# Tuning a minibinder against an Actinomycetes HpcH/HpaI aldolase/citrate lyase domain-containing protein

A tyrosine next to the N-terminal methionine is this site's landmark, offering an aromatic ring on a short strand near charged helical surfaces. It belongs to the target, an HpcH/HpaI aldolase/citrate lyase domain-containing protein from Actinomycetes. Every structure and binding verdict here comes from computation rather than experiment.

Target sequence: MYRITQRLMDMIDDRQVPVGMQCFTGDHTLIEVMGSAGMDYVWIDSEHSGINPRALEDSIRVADGAGLSTIVRIPEPDDTTSARRALEAGAEGIVVPMVRSAGDIENLLDALRYPPNGRRGICPAYRAAGYAISTFTDYAEASDASLLLIPMIETVDGLEHVEEICAIPEVKIVVFAAGELSFALGENANADIHGNDKILAAHQRVKAAARENDVVLLGGPILGPTAESCAKALEDDIGVFCLGIDVMSFRKVVEDAVGAANAAVAGSPAYTRPAAPPSGFFSR

Starting 89-residue binder: GDEQERLLPKFVLKLYGKVKEYLKSKGKFVGEYLRYIEAEIKDGIVHIKIKSNYAAYFIEIDAKELTEEGIDKAVEKANEFFKELFEKS

The binder's first strand pairs with target Tyr2 through Thr5, its first helix covers target Tyr2 and Ile4, and the intervening loop meets target Arg7, Asp10, Asp14 and Gln16. All mutations are in the binder, and each mutant is built on and compared with the template, the best design so far.

## 1. D2E and I37M

Binder Asp2, in the first helix, grazes target Ser134, while strand residue Ile37 shares a backbone hydrogen bond with target Ile4. The pair is predicted to be tolerated, with no real gain, so the template stays. Both contacts persist, and backbone pairing probably cares little about this side-chain swap.

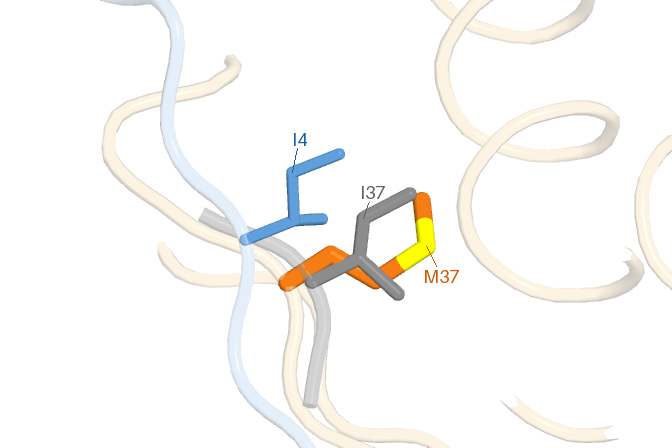
I37M beside target Ile4, with the old side chain gray, the new one orange and the target blue. Only one of the repeated predictions is pictured each time, with dashes for its possible hydrogen bonds; the discussion ignores those that don't recur across predictions.

## 2. D2E, V12A and E21A

Along the binder's first helix, Asp2 brushes target Ser134, Val12 rests against target Tyr2 and Ile4, and Glu21 has no lasting partner. The modelled interaction gets stronger, and this mutant becomes the template.

Ala12 keeps only target Tyr2, while the other positions gain nothing. A small, helix-friendly side chain may seat the helix better, though no single mutation can take the credit.

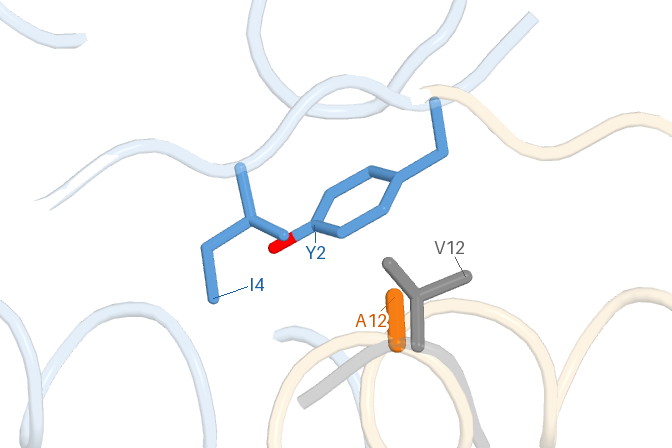
V12A with target Tyr2 and Ile4.

## 3. L13V and F81K

Binder Leu13 lies against target Ile4 and Ala142, whereas Phe81, on the second helix, makes no steady contact with the target. The combination is predicted to be advantageous, and both mutations carry forward.

Val13 keeps the same partners, Lys81 finds none, and binder Lys20 now leans on target Asp10. A beta-branched residue may suit this hydrophobic patch, but an indirect effect of F81K is also possible.

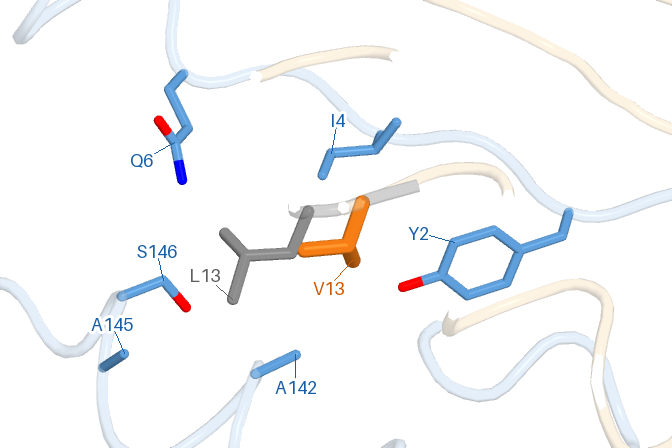
L13V among target Tyr2, Ile4 and Ala142.

## 4. P9S, A12I and E32A

Binder Pro9 and Ala12 both touch target Tyr2, and loop residue Glu32 hydrogen-bonds to target Gln16. These mutations are predicted to weaken binding sharply and are dropped.

Ser9 still meets the tyrosine and Ile12 adds target Ile4, but Ala32 hardly reaches Gln16. The lost hydrogen bond or crowding at position 12 could be responsible.

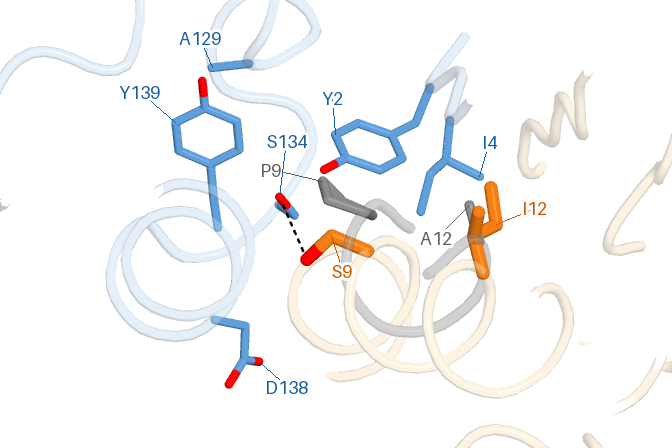
P9S and A12I with target Tyr2, Ile4, Asp138 and Tyr139.

## 5. V13F, F29K and E32K

Binder Val13 contacts target Ile4 and Ala142. In the loop, Phe29 covers target Asp14 and Gln16, and Glu32 hydrogen-bonds to the latter. The modelled interaction gets much weaker, leaving the template unchanged.

Phe13 extends to target Ala145 and Lys29 bonds to the backbone of target Asp14. However, Lys32 loses the hydrogen bond, and binder Lys20 stops leaning on target Asp10. Those losses may outweigh the additions, and the ring may be too bulky.

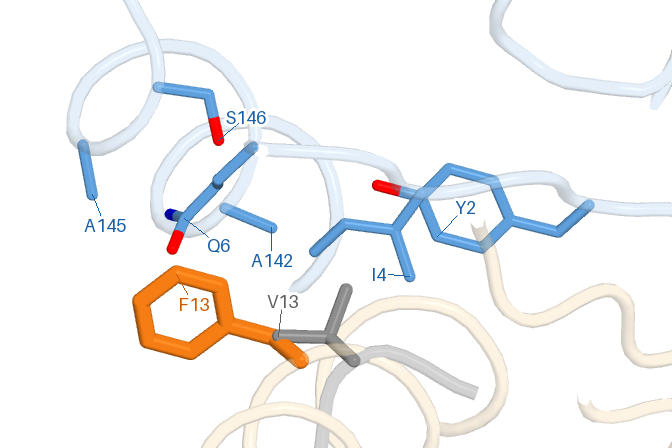
V13F near target Ile4, Ala142 and Ala145.

## 6. V13I and E32N

Binder Val13 again starts against target Ile4 and Ala142, with Glu32 bonded to target Gln16. This pair is predicted to strengthen binding and enters the template.

Ile13 adds target Tyr2, and Asn32 preserves the hydrogen bond. Plausibly, the extra carbon fills a gap while the neutral amide removes negative charge near target Asp14.

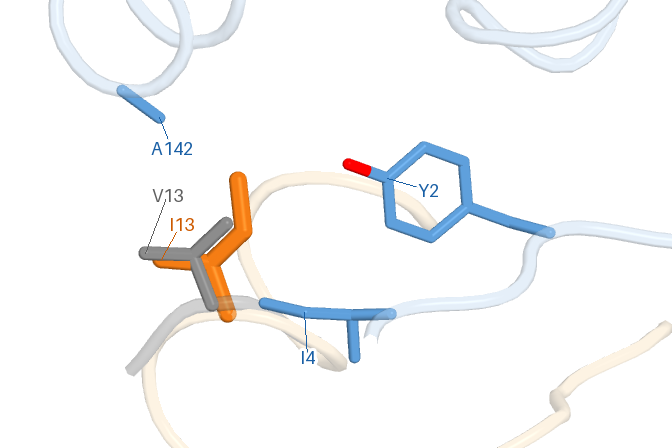
V13I with target Tyr2, Ile4 and Ala142.

## 7. P9A and G31S

Binder Pro9 sits on target Tyr2, and the loop's Gly31 makes a backbone hydrogen bond to target Arg7. Changing both is predicted to be severely damaging, so neither mutation is kept.

Both contacts survive. Ser31 even adds hydrogen bonds to target Asp14 and Gln16 and touches target Asp10 and Met11. The contacts don't explain the result, although the loop may need a conformation that favors glycine.

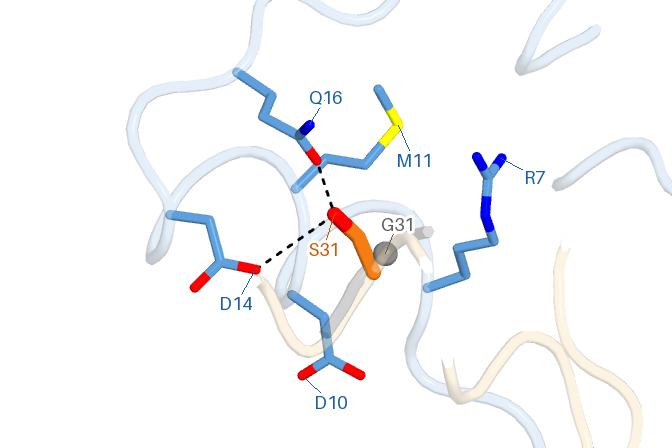
G31S amid target Arg7, Asp10, Met11, Asp14 and Gln16.

## 8. K10M and A39W

The binder's helical Lys10 forms a salt bridge with target Asp138, and its strand residue Ala39 pairs with the backbone of target Tyr2. The modelled interaction gets far weaker, and the template stands.

The mutant cannot be placed reliably, so its contacts are unknown. Methionine cannot form a salt bridge, and tryptophan might obstruct strand pairing.

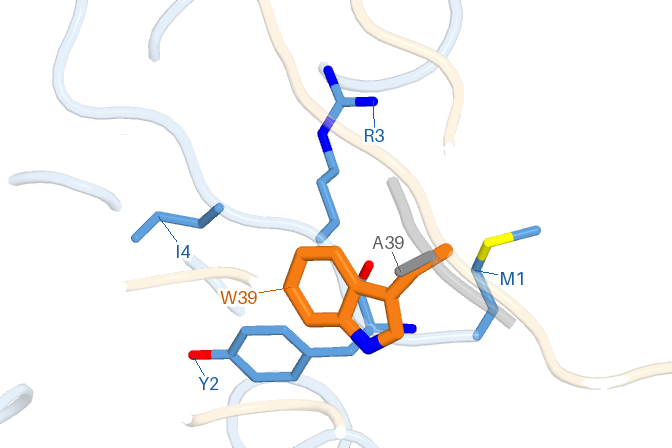
A39W laid onto the template's pose, beside target Met1 through Ile4.

## 9. G31N, Y36I and E38D

Binder Gly31 bonds to target Arg7. On the strand, Tyr36 lies against target Arg3, while Glu38 salt-bridges that arginine and touches target Met1. The trio is predicted to weaken binding greatly and is discarded.

No trustworthy binding geometry emerges. Loop strain, loss of the aromatic ring and aspartate's shorter reach are all possible causes.

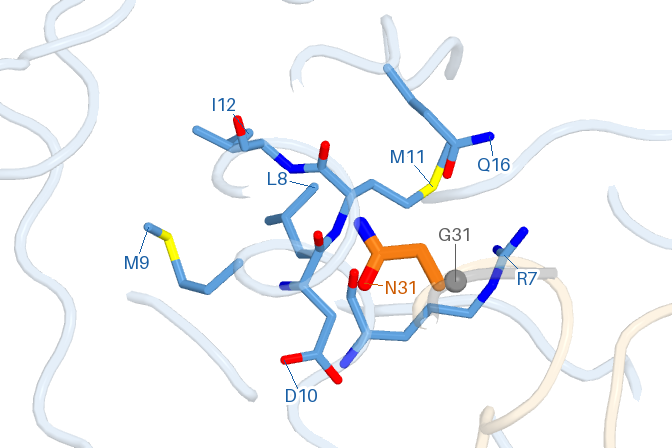
G31N overlaid on the template's pose, near target Arg7, Asp10, Met11 and Gln16.

## 10. V30A and E40M

Binder loop residue Val30 touches target Asp10 and bonds through its backbone to target Asp14, while the strand's Glu40 rests on target Met1. This mutant is predicted to be highly damaging and is set aside.

Those contacts all remain. Binder Gly31 gains a backbone hydrogen bond to target Gln16, and binder Glu68 comes close to target Asp138. Repulsion between those acids or reduced burial at position 30 may contribute, but neither clearly explains so large a drop.

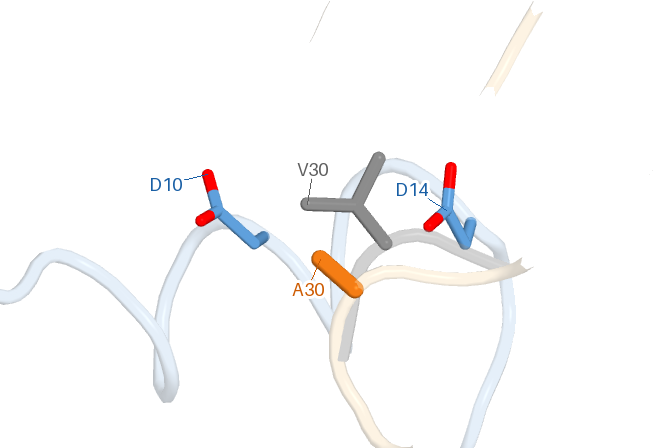
V30A with target Asp10 and Asp14.

## 11. G31A and R35H

Binder Gly31 bonds to target Arg7. Binder Arg35, on the strand, lies against that arginine despite their like charges and hydrogen-bonds to target Thr5 and Gly67. The modelled interaction gets much weaker, so the template is retained.

Ala31 touches target Asp10 and Met11 but loses its hydrogen bond, and His35 no longer reaches Gly67. Binder Lys10 also loses its salt bridge, while binder Leu8 and Lys20 lose packing, suggesting a shift across the interface.

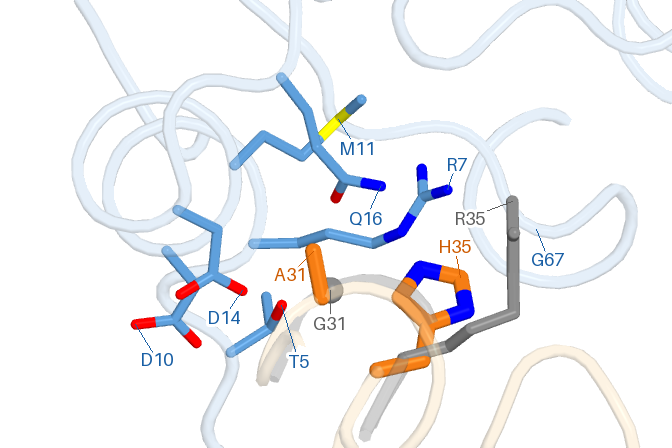
R35H and G31A with target Thr5, Arg7, Asp10, Met11 and Gly67.

## 12. A12L, F29K and A39L

Binder Ala12 touches target Tyr2, Ala39 pairs with that tyrosine's backbone, and Phe29 covers target Asp14 and Gln16. Together the mutations are predicted to be very damaging, and none carries forward.

Leu12 spreads onto target Arg3 and Ile4, Leu39 presses on the tyrosine, and Lys29 trades packing against Asp14 for a bond to its backbone. Meanwhile, binder Pro9 leaves the tyrosine and binder Lys10 loses its salt bridge. The added bulk may lever the helix away.

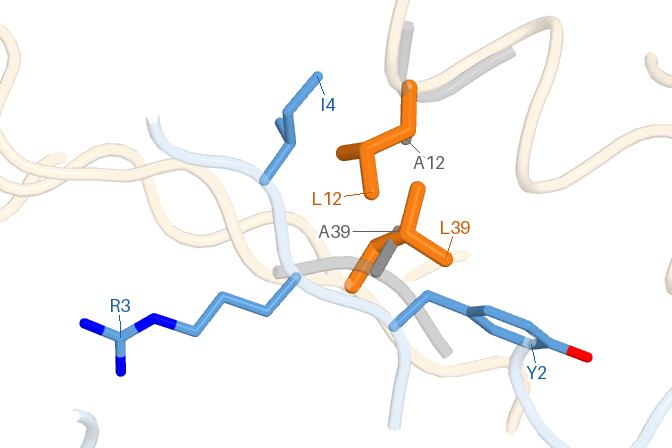
A12L and A39L around target Tyr2, Arg3 and Ile4.

## 13. R6K, N32M and E40K

The binder's helical Arg6 contacts target Ser134 and Thr135, Asn32 bonds to target Gln16, and Glu40 touches target Met1. The set is predicted to weaken binding substantially and is not adopted.

Lys6 loses Thr135, Met32 touches Gln16 without hydrogen bonding, and Lys40 keeps Met1. Losing the bond at position 32 is a plausible cause, echoing mutants 4 and 5.

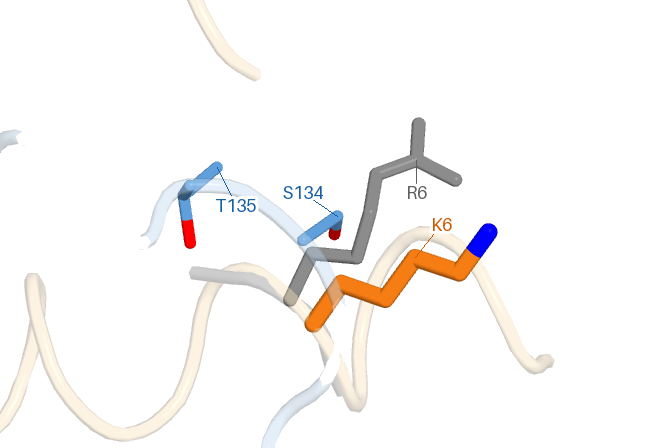
R6K beside target Ser134 and Thr135.

## 14. F29N and I37V

Binder Phe29 spans target Asp14 and Gln16, and Ile37 pairs with target Ile4. The modelled interaction gets weaker, and the template holds.

Val37 maintains the backbone pairing, but Asn29 touches only Gln16. The loop may miss the broad surface of the ring.

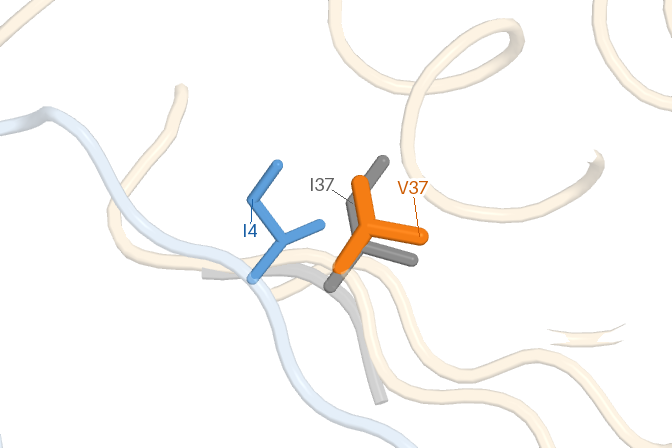
I37V opposite target Ile4.

## What this target wants

The best design is mutant 6, which carries D2E, V12A, L13I, E21A, E32N and F81K relative to the start. It is predicted to bind far more strongly than the starting binder, with a confidently modelled interface.

Final sequence: GEEQERLLPKFAIKLYGKVKAYLKSKGKFVGNYLRYIEAEIKDGIVHIKIKSNYAAYFIEIDAKELTEEGIDKAVEKANEKFKELFEKS

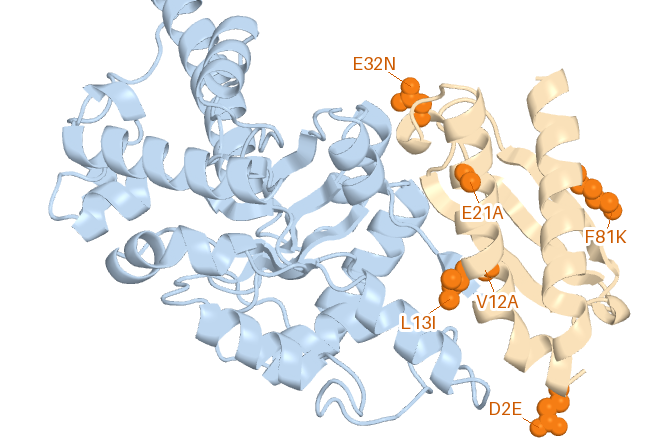
The final complex, with the target pale blue, the binder pale orange and side chains that differ from the start as orange spheres.

Because every mutant combines mutations, preferences at single positions are inferences. On the binder's helix, the predictions favor a close hydrophobic fit around target Tyr2 and Ile4, built from Leu8, Pro9, a small Ala12 and a medium, branched Ile13. Binder Lys10 and Lys20 supply positive charge for target Asp138 and Asp10, respectively, while binder Tyr16 covers target Ile4 and hydrogen-bonds to target Gln6 and Asp10.

In the binder's loop, they favor aromatic Phe29, Val30, Gly31 and a hydrogen-bonding partner for target Gln16, such as Asn32. On its strand, they favor backbone pairing through position 37 and a small Ala39, with Arg35 reaching target Gly67, and Tyr36 and Glu38 engaging target Arg3.

The predictions argue against bulk at binder positions 12 and 39, replacing Gly31, and giving up the hydrogen bond at position 32. Extra contacts alone do not ensure stronger predicted binding, especially when existing ones are displaced.